The starting design is an 85-residue minibinder modelled against ribonuclease P protein component 1.

Target sequence: MNASLQLHTGEFMGETLEVVRSSNRCNLGIRGIVVMETRNTFVLRNNRKYVIQKKGTDFKIKGKNGNFQVLRGDLIALRPENRIKEIRRIEKMLGGRKQ

Starting design: SGGEDADELEDKLIALVKKLKKAIENNDLEKVKEIKKEIKEARRLLKSINVPDETRHLLIEMLEYLERMIKKFEKEYEKEHGHHQ

Modelled complex:
Amino acid sequence: MNASLQLHTGEFMGETLEVVRSSNRCNLGIRGIVVMETRNTFVLRNNRKYVIQKKGTDFKIKGKNGNFQVLRGDLIALRPENRIKEIRRIEKMLGGRKQ
Amino acid sequence: SGGEDADELEDKLIALVKKLKKAIENNDLEKVKEIKKEIKEARRLLKSINVPDETRHLLIEMLEYLERMIKKFEKEYEKEHGHHQ
Repeated sequence: MNASLQLHTGEFMGETLEVVRSSNRCNLGIRGIVVMETRNTFVLRNNRKYVIQKKGTDFKIKGKNGNFQVLRGDLIALRPENRIKEIRRIEKMLGGRKQ
Repeated sequence: SGGEDADELEDKLIALVKKLKKAIENNDLEKVKEIKKEIKEARRLLKSINVPDETRHLLIEMLEYLERMIKKFEKEYEKEHGHHQ
């Protein structure tokens, strides 16, 4: 499983995310630790808590190899436990091939 | 005081999530067992402190996440290293 697919099917609680693209410009640059994740949101904490919609938002996250990667919020607007069931769909969206 | 106790517990749970992810990445069963004990203590502490319902809900969600991750790890570890059929 490639690093991007592994990232998008993983668990994000406790990870540090930074908003690097957002349909809501007020959210750009918000950086915090994931303290809760729902189907459609992350709760990011720094000195306060921010509820950030996954859809329309891309995040910078540190990957397993230590390099930063982009976490695409549109691909992970699912409950964490359900993302593995969608692995083929996520793989297609990351790879660009349609079935 | 109650408010500081809730903030300290939240910080502890965040630290435990980070510790657990690292322990799982390292396939370190003994560290996971240590974290499991810390989670048990944290759950008991949560019952003894007075916090708003919204804060209690968030703390419970963090505990449930930690517990799910440990169960998944233990199941996978037993398949790899020492097991019944």

The binder rests two helices on the target's strands and neighbouring loops. On helix 1, Glu10, Asp11 and Lys21 form salt bridges, while Ile14, Val17 and Lys18 pack against the target. Helix 3 adds packing through Leu58, Glu61, Met62 and Tyr65. All structures and outcomes here are computed, with each effect inferred by comparing predicted interfaces rather than measured. Each mutant is made from the running best, initially this design, and compared with it.

## Mutant 1

Binder Glu10 forms salt bridges with target Arg45 and Lys49. Does E10K make the binder stick better?

No, predicted binding worsens, and no reliable pose emerges. Lysine probably turns attraction to two positive side chains into repulsion.

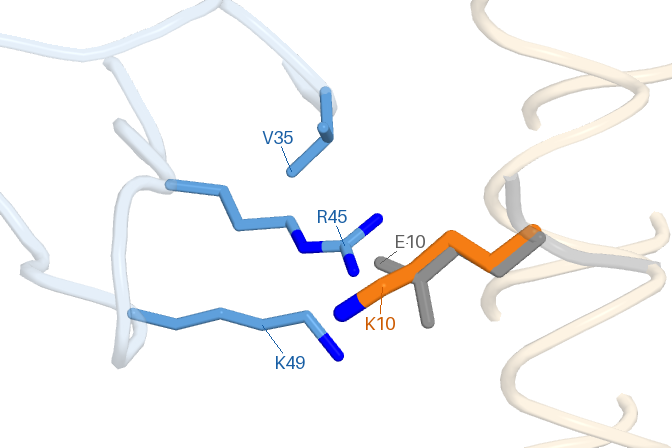
E10K near target Arg45 and Lys49, with the old side chain gray, the new one orange and target residues blue. Dashes in these pictures mark polar contacts in a single prediction; the text counts only contacts that most of the models share.

## Mutant 2

Binder Asp11 pairs with target Arg45, and Lys18 lies against Ile33. Binder Lys21 pairs with target Glu15 and hydrogen-bonds to the Met13 backbone. What consequence does D11Q + K18A + K21W have?

Predicted binding weakens, and the placement becomes uncertain. Losing two salt bridges could explain this, but the edits cannot be judged separately.

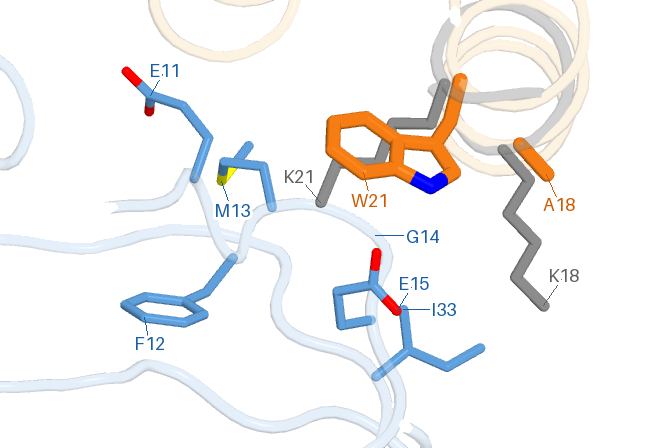
K21W and K18A near target Met13, Glu15 and Ile33.

## Mutant 3

Binder Glu10 bridges target Arg45 and Lys49. Does E10Q tighten or loosen the modelled complex?

It loosens it, leaving no dependable pose. Glutamine keeps nearly the same shape without the charge, suggesting that the charge itself matters.

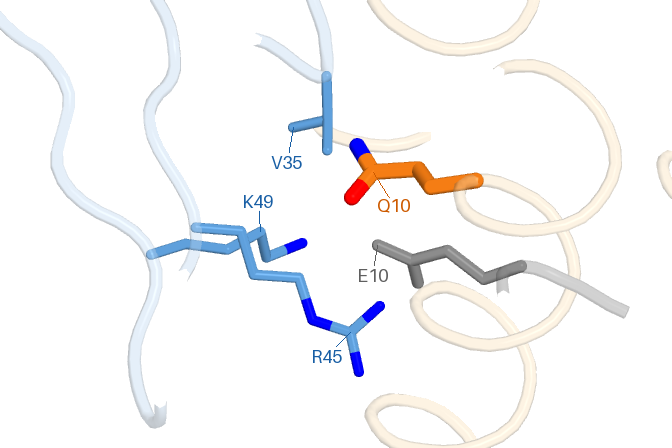
E10Q near target Arg45 and Lys49.

## Mutant 4

Binder Lys18 packs against target Ile33. What is the verdict on K18Y: tighter, looser or the same?

Looser, by prediction, with the docking unresolved. A rigid ring may fit poorly where a flexible, positive chain lay.

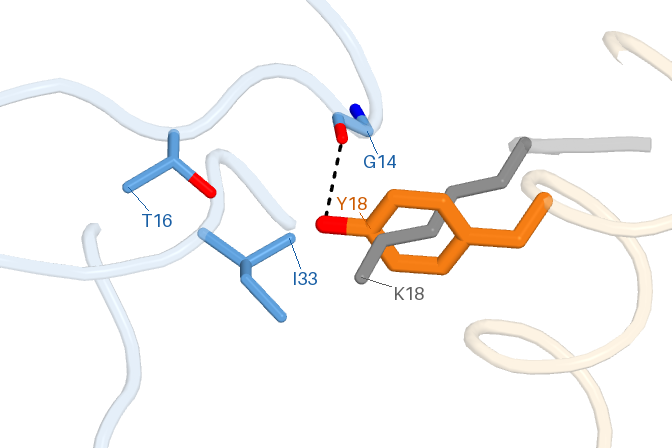
K18Y near target Gly14 and Ile33.

## Mutant 5

Binder Glu10 sits paired with target Arg45 and Lys49. Gain, loss or no change from E10W?

A predicted loss, without a trustworthy pose. Aromatic rings can stack against positive groups, but that apparently cannot replace these salt bridges.

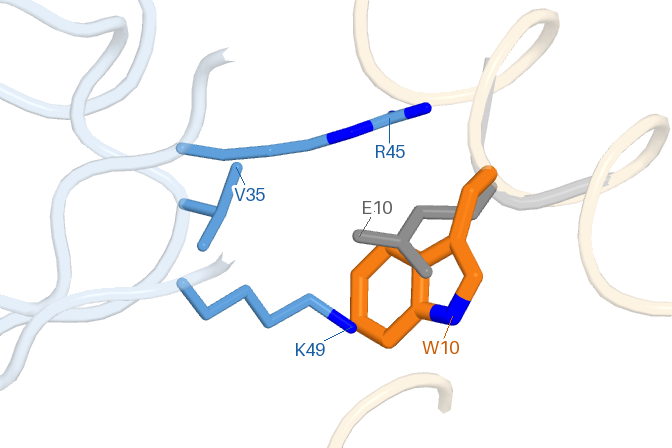
E10W near target Arg45 and Lys49.

## Mutant 6

Binder Lys18 rests on target Ile33. Is K18R worth making?

Probably, yes: a gain in binding is predicted. Arg18 hydrogen-bonds to the backbone of target Gly14, plausibly because its guanidinium group offers more reach and more donors. This mutant becomes the running best.

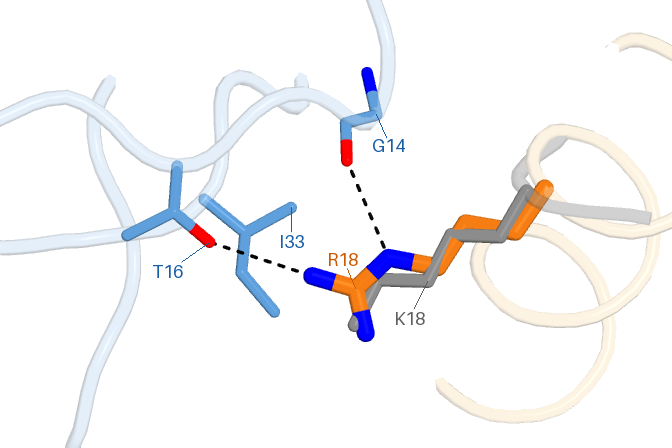
K18R near target Gly14 and Ile33.

## Mutant 7

In the running best, binder Asp7 grazes target Arg45, Glu10 pairs with Lys49, and Val17 touches Met13. Does D7I + E10P + V17R improve binding?

No, predicted binding falls sharply and no clear pose remains. Proline removes an acid and may distort helix 1, while arginine puts charge against a greasy contact. Their shares are unknown.

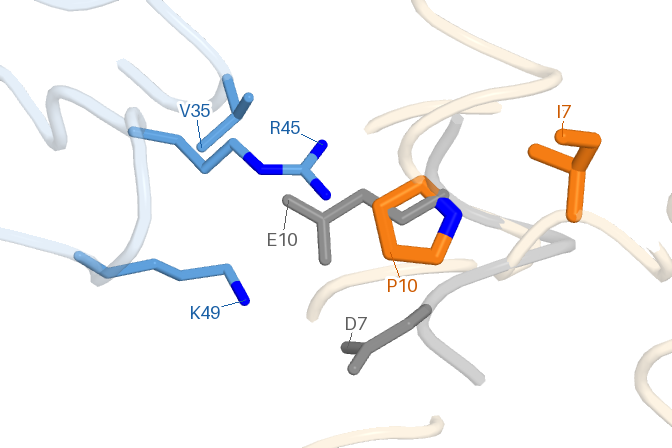
E10P and D7I near target Arg45 and Lys49.

## Mutant 8

Binder Asp53, on helix 3, has no lasting contact with the target. What does D53P do to binding?

Essentially nothing is predicted to change. Proline makes no lasting contact either, and is probably tolerated because it sits near the start of the helix. The edit is not kept.

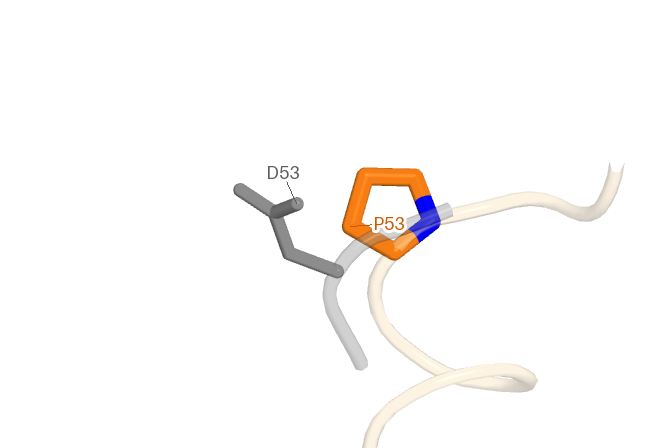
D53P, with no target residue close enough to draw.

## Mutant 9

Binder Arg18 hydrogen-bonds to the backbone of target Gly14. Does R18E tighten or loosen the modelled complex?

It loosens it greatly, and the binder's position becomes doubtful. Glutamate cannot donate that hydrogen bond and may be repelled by nearby target Glu15.

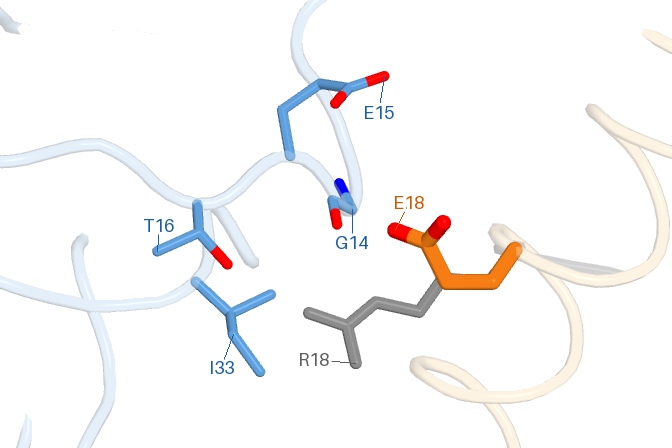
R18E near target Gly14 and Glu15.

## Mutant 10

Binder Met62, on helix 3, packs against target Val35 in the running best. Tighter, looser or the same with M62V?

Far looser, by prediction, with no settled pose. Valine is also hydrophobic, but is probably too short to fill the space, and its branching suits a helix less well.

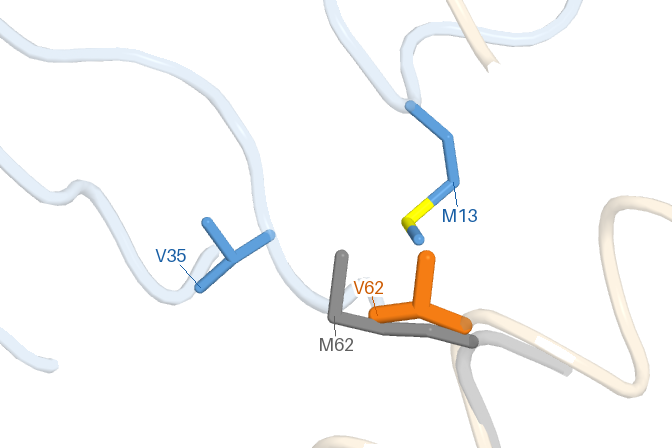
M62V near target Met13 and Val35.

## Mutant 11

Binder Asp11 pairs with target Arg45, Arg18 bonds to the Gly14 backbone, and Leu58 lies on Val35 and Lys49. Gain, loss or no change from D11E + R18M + L58K?

A large predicted loss, and the docking is unreliable. Methionine cannot make arginine's hydrogen bond, and lysine brings positive charge toward target Lys49, though no single edit can be blamed.

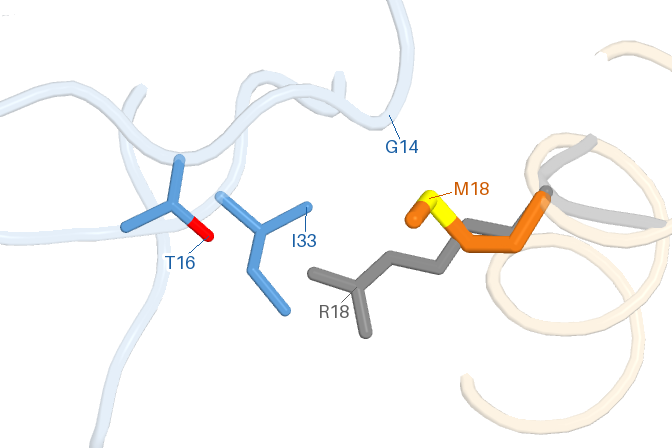
R18M near target Gly14 and Ile33.

## Mutant 12

Binder Glu10 pairs with target Lys49, and Leu58 touches Val35 and Lys49. Binder Lys21 pairs with target Glu15 and bonds to the Glu11 and Met13 backbones. Is E10F + K21R + L58A worth making?

Probably not: binding is predicted to drop steeply, with no convincing pose. Losing the acid fits earlier results at position 10, and alanine offers less packing. The effect of K21R alone remains unknown.

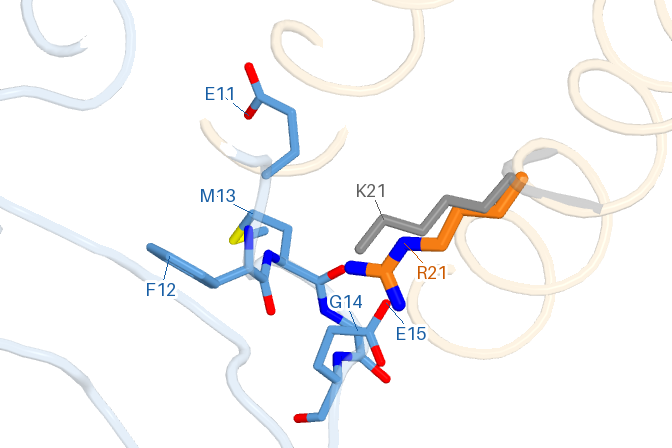
K21R near target Glu11, Met13 and Glu15.

## Mutant 13

Binder Leu58 packs against target Val35 and Lys49. Does L58N make the binder stick better?

No, predicted binding worsens. Asn58 touches target Met36 instead, and binder Met62 also loses its contact with Val35. A small polar residue seems to unsettle this hydrophobic cluster.

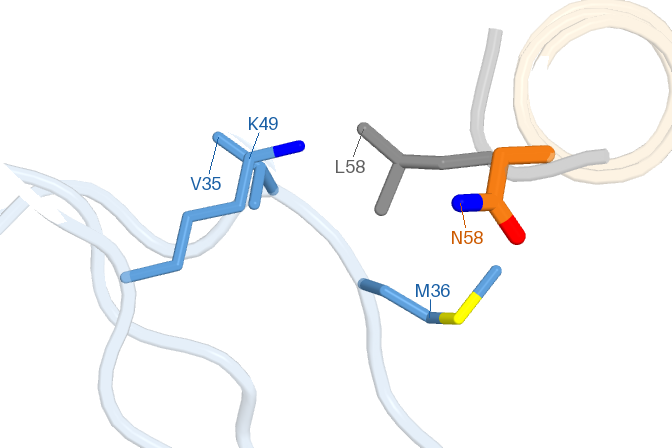
L58N near target Val35, Met36 and Lys49.

## Mutant 14

Binder Asp7, on helix 1, only brushes target Arg45. What consequence does D7R have?

Predicted binding becomes stronger. Arg7 packs against target Arg45 and hydrogen-bonds to the Asn46 backbone, while binder Tyr65 gains a hydrogen bond to target Glu11. These contacts apparently outweigh having two positive charges close together. The running best now carries D7R + K18R.

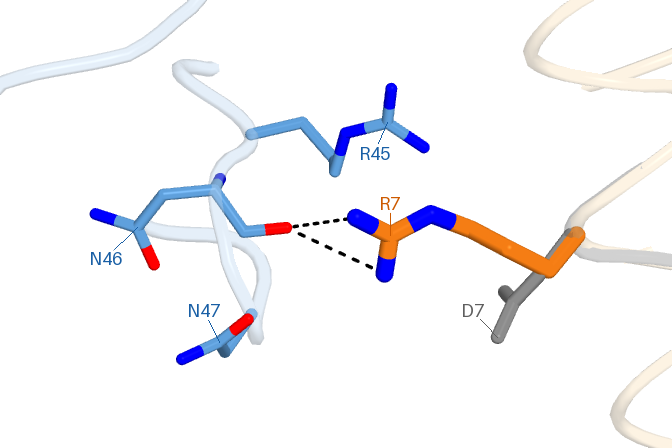
D7R near target Arg45 and Asn46.

## Mutant 15

Binder Ile49 lies in a loop and makes no persistent target contact. Does I49L tighten or loosen the modelled complex?

Neither; it is about unchanged. Leucine likewise stays clear of the target, so this mild swap probably has little to influence. It is not carried forward.

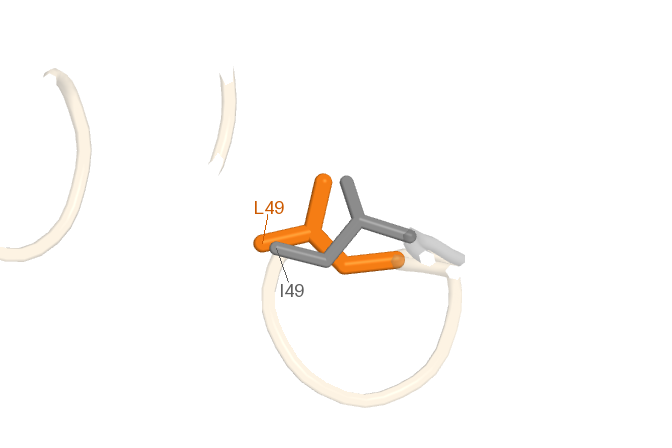
I49L, with no target residue close enough to draw.

## Mutant 16

Binder Val17 touches target Met13, while Thr55 and Glu78 on helix 3 make no regular contact. What is the verdict on V17I + T55E + E78A?

Tighter, by prediction. Ile17 still packs on target Met13, Glu55 forms a new salt bridge with Lys49, and Ala78 stays out of contact. Fuller packing and the added charge pair could both help, but neither is tested alone. All three edits join the running best.

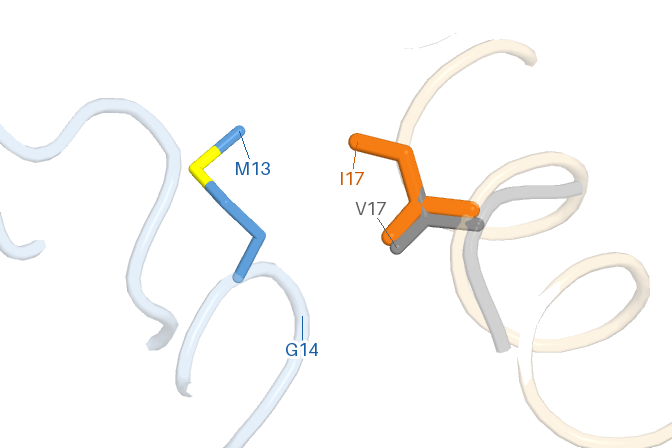
V17I near target Met13 and Gly14.

## Mutant 17

Binder Glu61 lies against target Met36. Gain, loss or no change from E61N?

No real change is predicted. Asn61 keeps the contact, suggesting that it does not depend on charge. The running best retains glutamate.

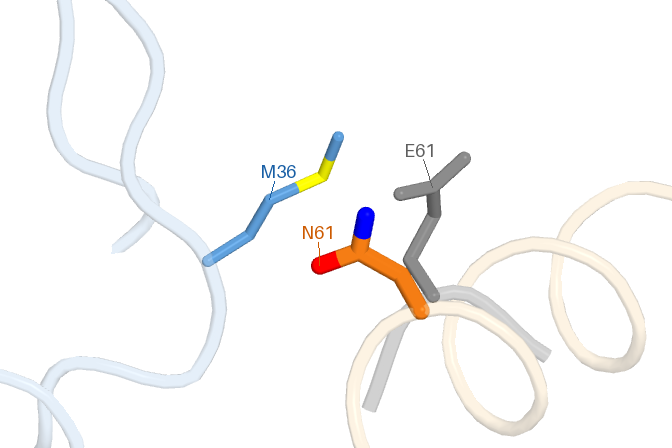
E61N near target Met36.

## Mutant 18

Binder Ile14, on helix 1, packs against target Ile33 and Val35. Is I14S worth making?

Probably not: binding is predicted to fall heavily, and the pose cannot be trusted. Small, polar serine likely leaves this hydrophobic patch poorly covered.

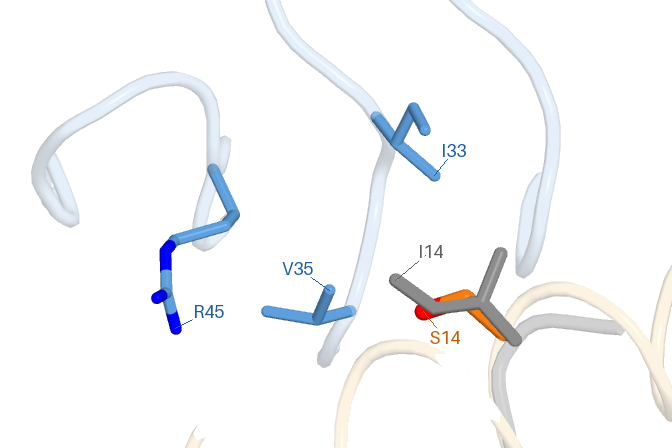
I14S near target Ile33, Val35 and Arg45.

## What this target wants

The best design overall is mutant 16, carrying D7R + V17I + K18R + T55E + E78A. It is predicted to bind far better than the start, with a confidently modelled interface.

Final design: SGGEDARELEDKLIALIRKLKKAIENNDLEKVKEIKKEIKEARRLLKSINVPDEERHLLIEMLEYLERMIKKFEKEYAKEHGHHQ

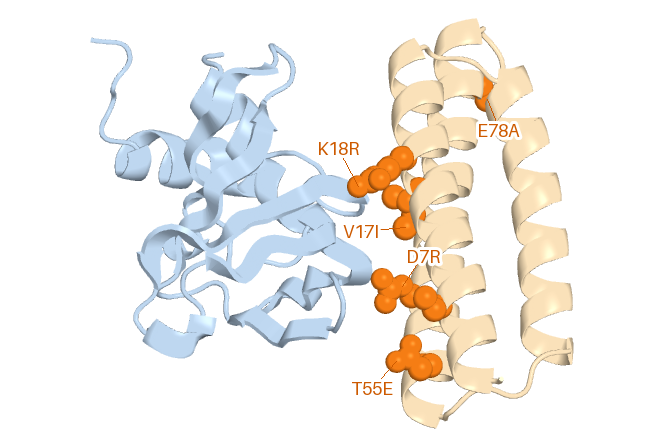
The final complex, with the target pale blue, the binder pale orange and the side chains that differ from the start as orange spheres.

The predictions favor a hydrophobic centre of sizeable side chains: binder Ile14, Leu58 and Met62 over target Ile33, Val35 and Met36, with Ile17 and Tyr65 against Met13. Smaller replacements at binder positions 14, 58 and 62 each weaken predicted binding.

Around that centre, they favor acids facing target Arg45 and Lys49. Binder Glu10 has the clearest support, since positive, neutral and aromatic replacements all lose ground. Asp11 and Glu55 add salt bridges, although they are changed only alongside other edits. Arginine is favored at binder positions 7 and 18, where it reaches the target backbone at Asn46 and Gly14. Binder Lys21 and Glu25 complete the rim, pairing with target Glu15 and Lys64, though neither is tested alone.

The swaps tried at binder positions 49, 53 and 61 make little difference. The predictions argue against shrinking the hydrophobic centre, removing the negative charge at position 10, or placing an acid or aromatic ring at position 18.